# Swapping side chains on a minibinder for ACP phosphodiesterase

The target is ACP phosphodiesterase from Lewinellaceae.

Target sequence: MNFLAHMLLSCESDTLVTGNFLGDLLRNSEIAALPEPVQIGVQLHRKIDMFTDSHPRVKQSSRLLYDRHGKYAPVLVDVYYDFFLSRHWSRFHPESLEEFSEKIYQQLLAFLDVMPERTQRQLKAMIEDDWLMNYATYDGMETTIRRMSRRVSKPVQLQGAVESLKLFEPRLEADFLAFFPEIMEYVRRECAC

Starting binder: MSDERRERRRELYRKALIAVFEYVVEARQRARRSGDDDDPSVVNSDTIRAMVRRVQEALRALL

Predicted structure:
């Protein structure tokens, strides 16, 4: 899953939010330098990814995408699941997505002093461009995928990703709605919440 | 509050957070250039939280 789901799956803890944010951005040597509560958040990020990547419904979603997108099929499912999370937000969290995103941005900003410099640039971009609010629309998805294309070795394989989202939307949505309650329960147990 | 006013408030809030971000980065770079790495007023998490609370209060007063 992408940033929105990872932020929600952080047990409402500012250190776990921070570790979950950093989990995609750090080398292992950099993780060891973090405060221990933030390191636990990095470990939580990895557990979330492992649970997600092994889940039958997530694999089913990825299979829809392999013919067109090849090795990037799982990465696209990660982004698509934040699209469905955004559109179903009130089922999963009592605060509005607007209130939640603002809370997350300020929590992350408060930990700027523990972030490696390159991850600080990612945080700046996330806040400036309001990444957490941009998953809910097809235009926001285009922007998100364009940003990802700058970081991949074969960006041409990401072309048409929003077209694929529209083509498979009912099936991807059904897989998400079956999957997401299971990972919420998994994380609840892992956080002892 | 209308959707347009809510979005303007959200935009102003994010711009204010970026101003805090840039202040913190510059303050830390100034401390490094001066060689005063042990300055206790170097911006930490508690200081950043205090700045963010001031931003939220100011925005409520304006809107």
């Amino acid at each position: 899953m992408n940033f929105l789901a990872h932020m929600l799956l952080s047990c409402e803890s500012d250190t776990l939010v921070t570790g979950n944010f950093l989990g995609d951005l750090l080398r292992n040597s950099e993780i060891a330098a973090l405060p221990e509560p933030v390191q636990i958040g990095v470990q939580l990020h990895r557990k979330i990814d492992m649970f997600t990547d092994s889940h039958p419904r997530v694999k089913q979603s990825s299979r829809l995408l392999y013919d067109r997108h090849g090795k990037y099929a799982p990465v696209l499912v990660d982004v698509y699941y934040d699209f469905f999370l955004s559109r179903h937000w009130s089922r999963f969290h009592p605060e509005s997505l607007e209130e939640f995103s603002e809370k997350i941005y300020q929590q992350l900003l408060a930990f700027l002093d523990v972030m490696p410099e390159r991850t600080q640039r990612q945080l700046k971009a996330m806040i400036e461009d309001d990444w957490l609010m941009n998953y809910a629309t097809y235009d926001g998805m285009e922007t998100t995928i364009r940003r990802m294309s700058r970081r991949v070795s074969k960006p041409v394989q990401l072309q048409g990703a929003v077209e694929s989202l529209k083509l498979f939307e009912p099936r991807l949505e059904a897989d998400f709605l079956a999957f997401f309650p299971e990972i919420m329960e998994y994380v609840r147990r892992e956080c002892a919440c | 509050m209308s959707d347009e006013r809510r979005e303007r408030r959200r935009e102003l809030y994010r711009k204010a957070l970026i101003a805090v971000f840039e202040y913190v980065v510059e303050a830390r770079q100034r401390a490094r250039r001066s060689g005063d790495d042990d300055d206790p007023s170097v911006v930490n998490s508690d200081t950043i939280r205090a700045m963010v609370r001031r931003v939220q209060e100011a925005l409520r007063a304006l809107l």

Every structure and binding outcome here is a computational prediction, not a measurement.

## Helix 1 and the target's acidic patch

What happens with R10Q+V24L, both in the binder's first helix?

Prediction: The pair is severely damaging compared with the reference, the best design so far, which for now is the starting binder. R10 forms salt bridges with the target's E102 and D130 and lies against E98, while V24 touches the target's L112. The mutant cannot be placed on the target with any confidence. Lost charge or added bulk could be responsible, but the swaps cannot be judged separately.

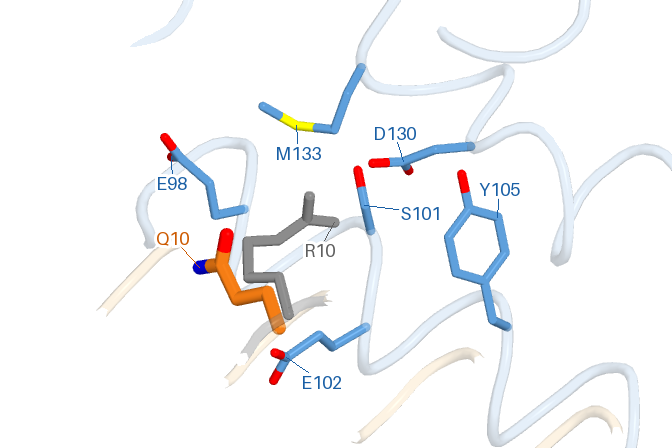
R10Q near the target's E98, E102 and D130, with the old side chain gray, the new one orange and target residues blue. Dashes in these pictures mark polar contacts in a single prediction; some don't hold up in repeat predictions, and the text doesn't count them.

How does R10Y+R28K fare in the same helix?

Prediction: These swaps are tolerated, but with no clear gain the reference stays. Y10 gives up the salt bridges, yet rests against the target's E98, E102, D130 and M133 and hydrogen-bonds to D130. K28 touches the target's D113, as arginine did. Position 10 apparently can do without a positive charge, perhaps because a ring and hydroxyl compensate.

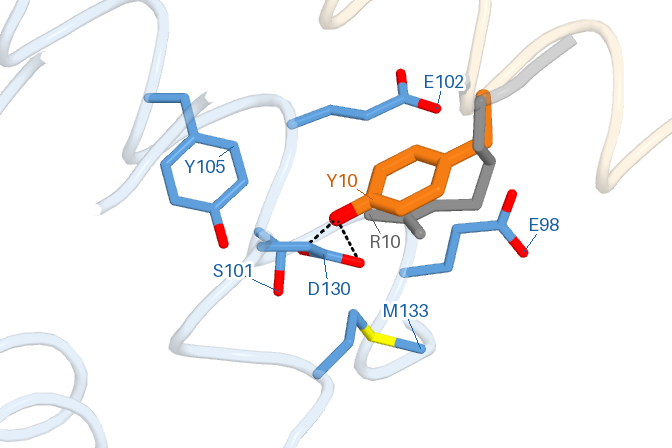
R10Y with the target's E98, E102, D130 and M133.

What about R6Y, near the start of helix 1?

Prediction: Tyrosine is tolerated, and the reference is unchanged. R6 only grazes the target's E98, whereas Y6 settles against it. An extra contact at this edge seems to count for little.

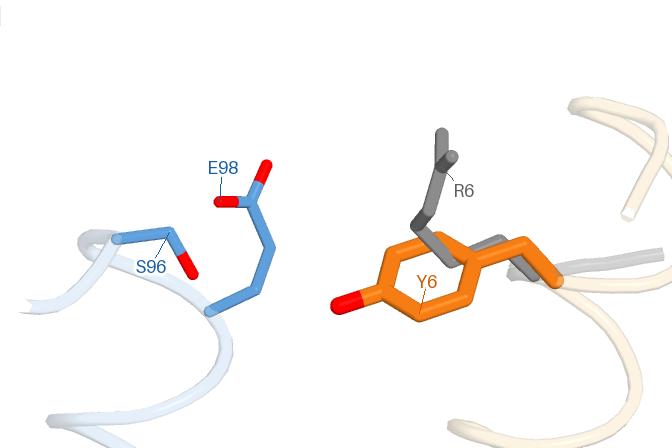
R6Y beside the target's S96 and E98.

## The middle of helix 1

What does L17W do to the binder?

Prediction: This swap is damaging. L17 nestles among the target's Y105, L109 and I127. Tryptophan keeps L109 and reaches Q106, but loses Y105 and I127. Other contacts rearrange too: the binder's R14 no longer packs against I127, and its I48 shifts from L109 to D113. The large ring probably fits poorly in a hydrophobic spot that suits leucine.

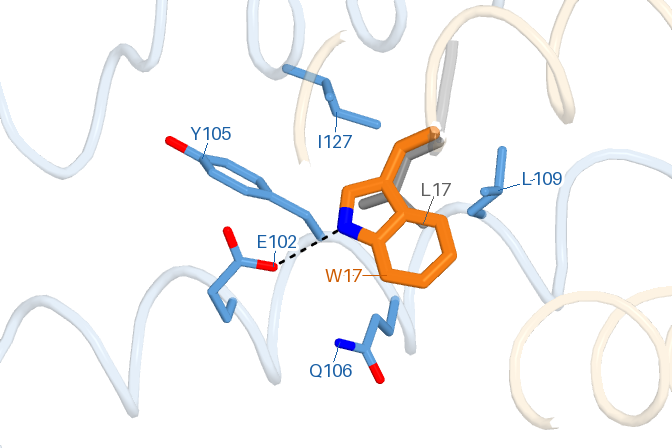
L17W among the target's Y105, Q106, L109 and I127.

What follows from Y13F+A27G, both in helix 1?

Prediction: The combination is advantageous and becomes the new reference. F13 lies against the target's E102 as tyrosine did, but lacks the hydroxyl that bonded to Q106. Position 27 makes no lasting target contact before or after. The contacts do not explain the gain, and neither swap can claim it alone.

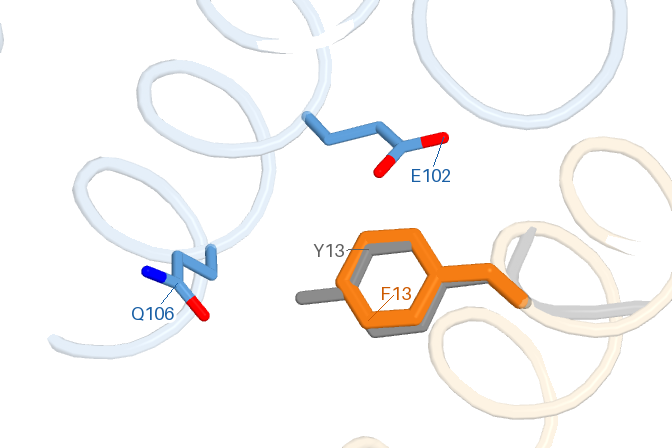
Y13F beside the target's E102 and Q106.

With those swaps in place, how does the binder respond to R14H?

Prediction: Histidine proves damaging. R14 packs against the target's Y105, I127 and D130, forms a salt bridge with D130 and hydrogen-bonds to the backbone of E128. H14 still touches Y105 and D130, but its backbone bond is to I127, and the salt bridge disappears. Shorter and mostly neutral, histidine probably cannot supply arginine's combination of reach and charge.

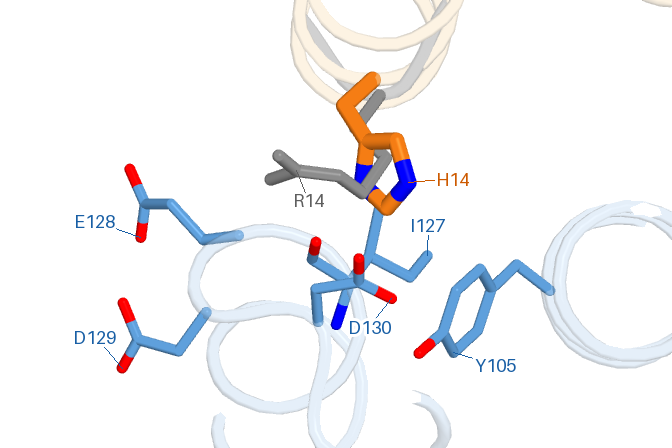
R14H with the target's Y105, I127, E128 and D130.

What if I18Q in helix 1 is joined by I48V in helix 2?

Prediction: Together they are damaging. I18 rests on the target's K124, I127 and E128. Glutamine keeps E128 and bonds to the backbone of K124, but loses I127. V48 retains isoleucine's contacts with the target's L109 and A110. Lost hydrophobic packing at position 18 is a plausible cause, although the smaller valine may contribute.

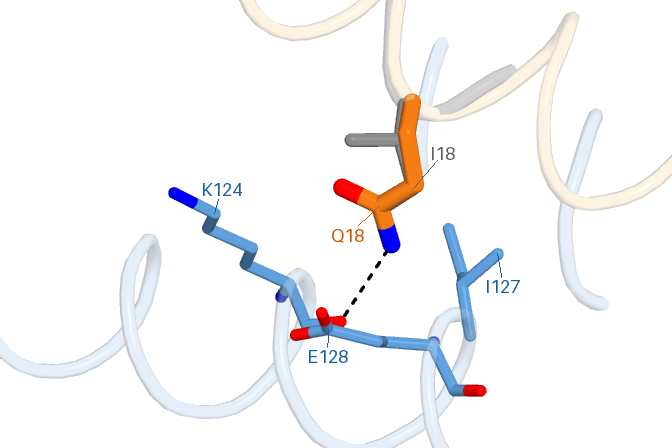
I18Q against the target's K124, I127 and E128.

And I18R on its own?

Prediction: The effect is strongly damaging. Arginine gains a salt bridge with the target's E128, but brings its positive charge close to that of K124 and loses I127. The binder's R14 also leaves Y105, as it does in the previous mutant. Both replacements suggest that position 18 needs nonpolar contact with I127, and charge repulsion may add to the cost here.

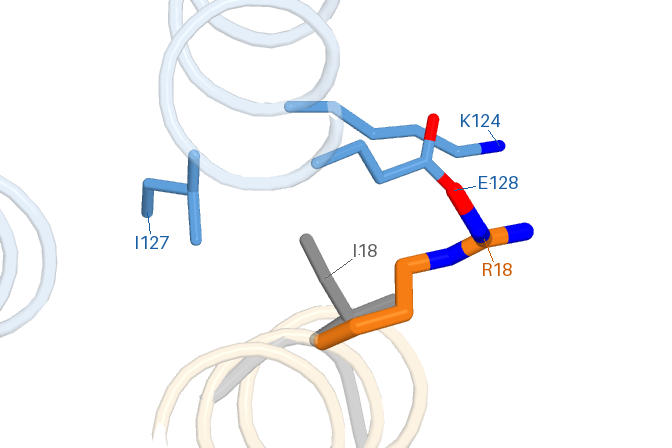
I18R against the target's K124, I127 and E128.

## Along the length of helix 1

Does R32Q, at the far end of this helix, make a difference?

Prediction: It is tolerated, leaving the reference in place. R32 forms a salt bridge with the target's E117, whereas glutamine has no steady partner. This peripheral bridge seems dispensable, perhaps because water competes well for exposed charges.

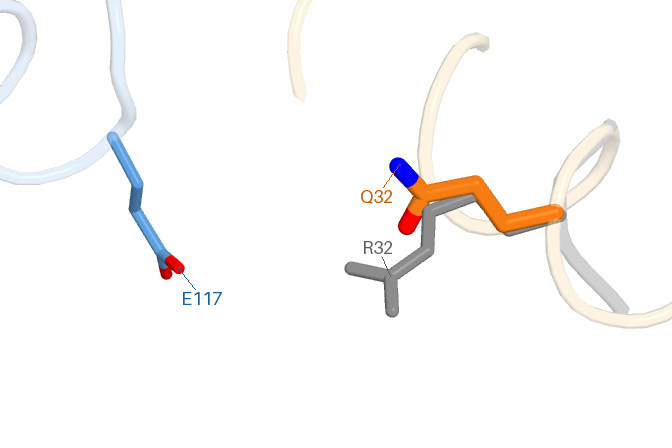
R32Q near the target's E117.

What is the effect of F21G, midway along the helix?

Prediction: Glycine is severely damaging. F21 spans the target's L109, L112, Q120 and K124, while glycine only brushes the two leucines. Removing the ring probably leaves a hydrophobic patch uncovered, and glycine's flexibility may also weaken the helix.

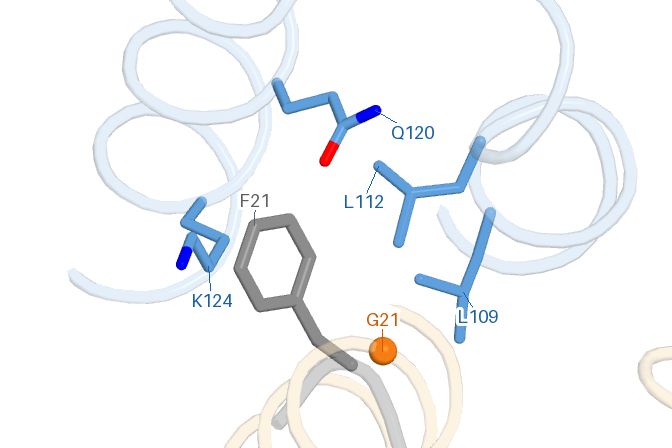
F21G with the target's L109, L112, Q120 and K124.

How do R10Y+F13R behave together, back toward the start of the helix?

Prediction: This mutant carries a heavily damaging pair. Y10 trades arginine's salt bridges and its bond to the target's S101 for contact with M133 and a hydrogen bond to D130. R13 touches the target's E102 without forming a salt bridge. Meanwhile, the binder's R9 loses its bridge to E102, and its L17 loses I127. Since R10Y was tolerated in an earlier pairing, suspicion falls on F13R or the combination, though F13R is never tested alone.

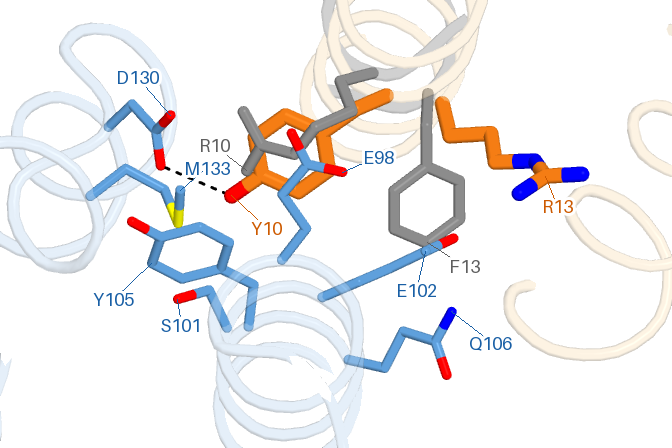
R10Y+F13R near the target's E98, E102, D130 and M133.

## Helix 2 and the neighboring stretch of helix 1

What comes of S45R in the binder's second helix?

Prediction: Arginine is advantageous, and this mutant takes over as the reference. S45 hydrogen-bonds to the backbone of the target's A110. R45 preserves that bond, lies along A110 and F111, and forms a salt bridge with D113. Its long chain and charged tip likely suit this mix of nonpolar and acidic surface, enough to outweigh a few contacts lost by the binder's R10 and R14.

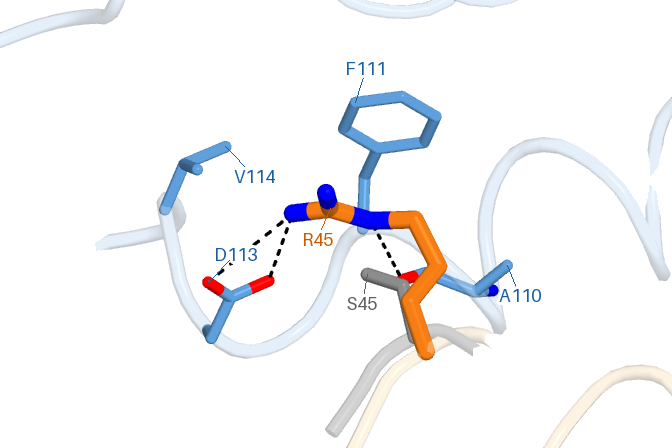
S45R with the target's A110, F111 and D113.

Where does F21Y, in helix 1, leave the binder?

Prediction: The swap is tolerated but is not carried forward. Tyrosine keeps the ring's contacts with the target's L109, L112, Q120 and K124, and adds a hydrogen bond to the backbone of Q120. Set beside F21G, this suggests that the ring matters far more than the hydroxyl.

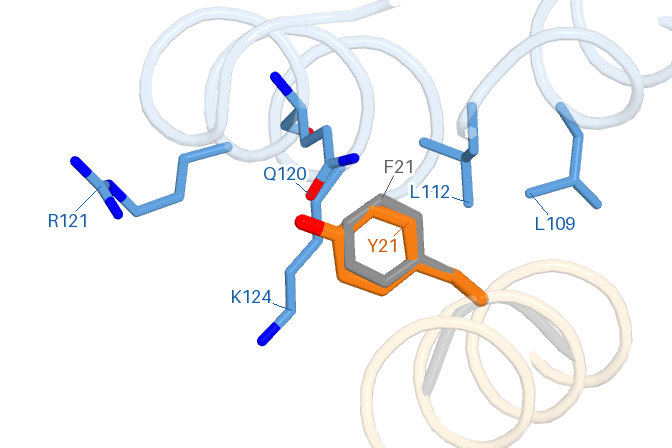
F21Y among the target's L109, L112, Q120 and K124.

What about Q29K, farther along helix 1?

Prediction: Lysine is tolerated, and the reference holds. Neither side chain contacts the target consistently, which fits the neutral result. The binder's distant R10 picks up contacts with the target's E98, S101 and E102, without evident benefit.

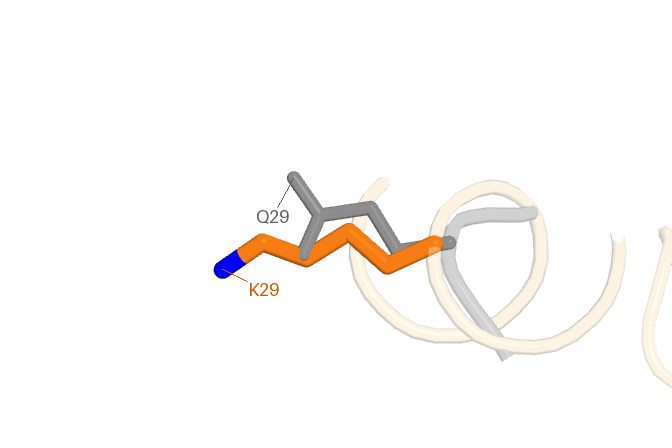
Q29K, with no target residue close enough to be drawn.

What happens when V52I in helix 2 is included, giving Q29K+V52I?

Prediction: This pair is also tolerated and does not replace the reference. K29 again has no steady target contact, and R10 makes the same gains. I52 rests on the target's Q106 just as valine does, so its extra carbon appears to add little.

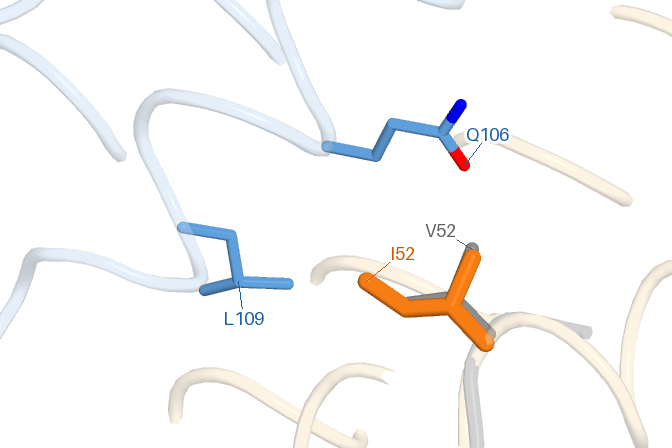
V52I near the target's Q106 and L109.

## What this target asks of a binder

The best design overall carries Y13F+A27G+S45R. It is predicted to bind better than the starting binder, with a confidently modelled interface.

Final binder: MSDERRERRRELFRKALIAVFEYVVEGRQRARRSGDDDDPSVVNRDTIRAMVRRVQEALRALL

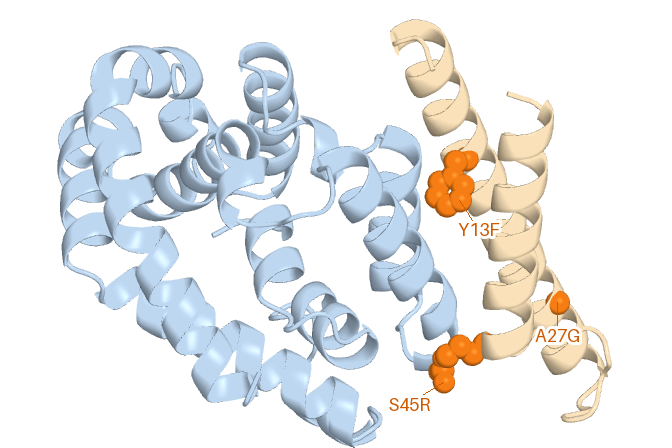
The final complex, with the target pale blue, the binder pale orange and the side chains that differ from the start as orange spheres.

The predictions favor a hydrophobic center on the binder: leucine at 17, isoleucine at 18 and an aromatic ring at 21, together covering the target's Y105, L109, L112 and I127. The binder's V20, V24, I48 and V52 extend this packing, and valine or isoleucine serves at 52.

Around that center, they favor arginines that both pack and pair with an acid: the binder's R14 with the target's D130, and R45 with D113. Position 10 accepts arginine or, in one pairing, tyrosine. Phenylalanine at 13 is favored together with G27, while positions 6, 29 and 32 appear forgiving.

The models argue against tryptophan at 17, histidine at 14, glycine at 21 and arginine at 18, beside the target's K124. They also disfavor R10Q+V24L, I18Q+I48V and R10Y+F13R as pairs. A new hydrogen bond or salt bridge is not expected to help when it comes at the cost of central packing.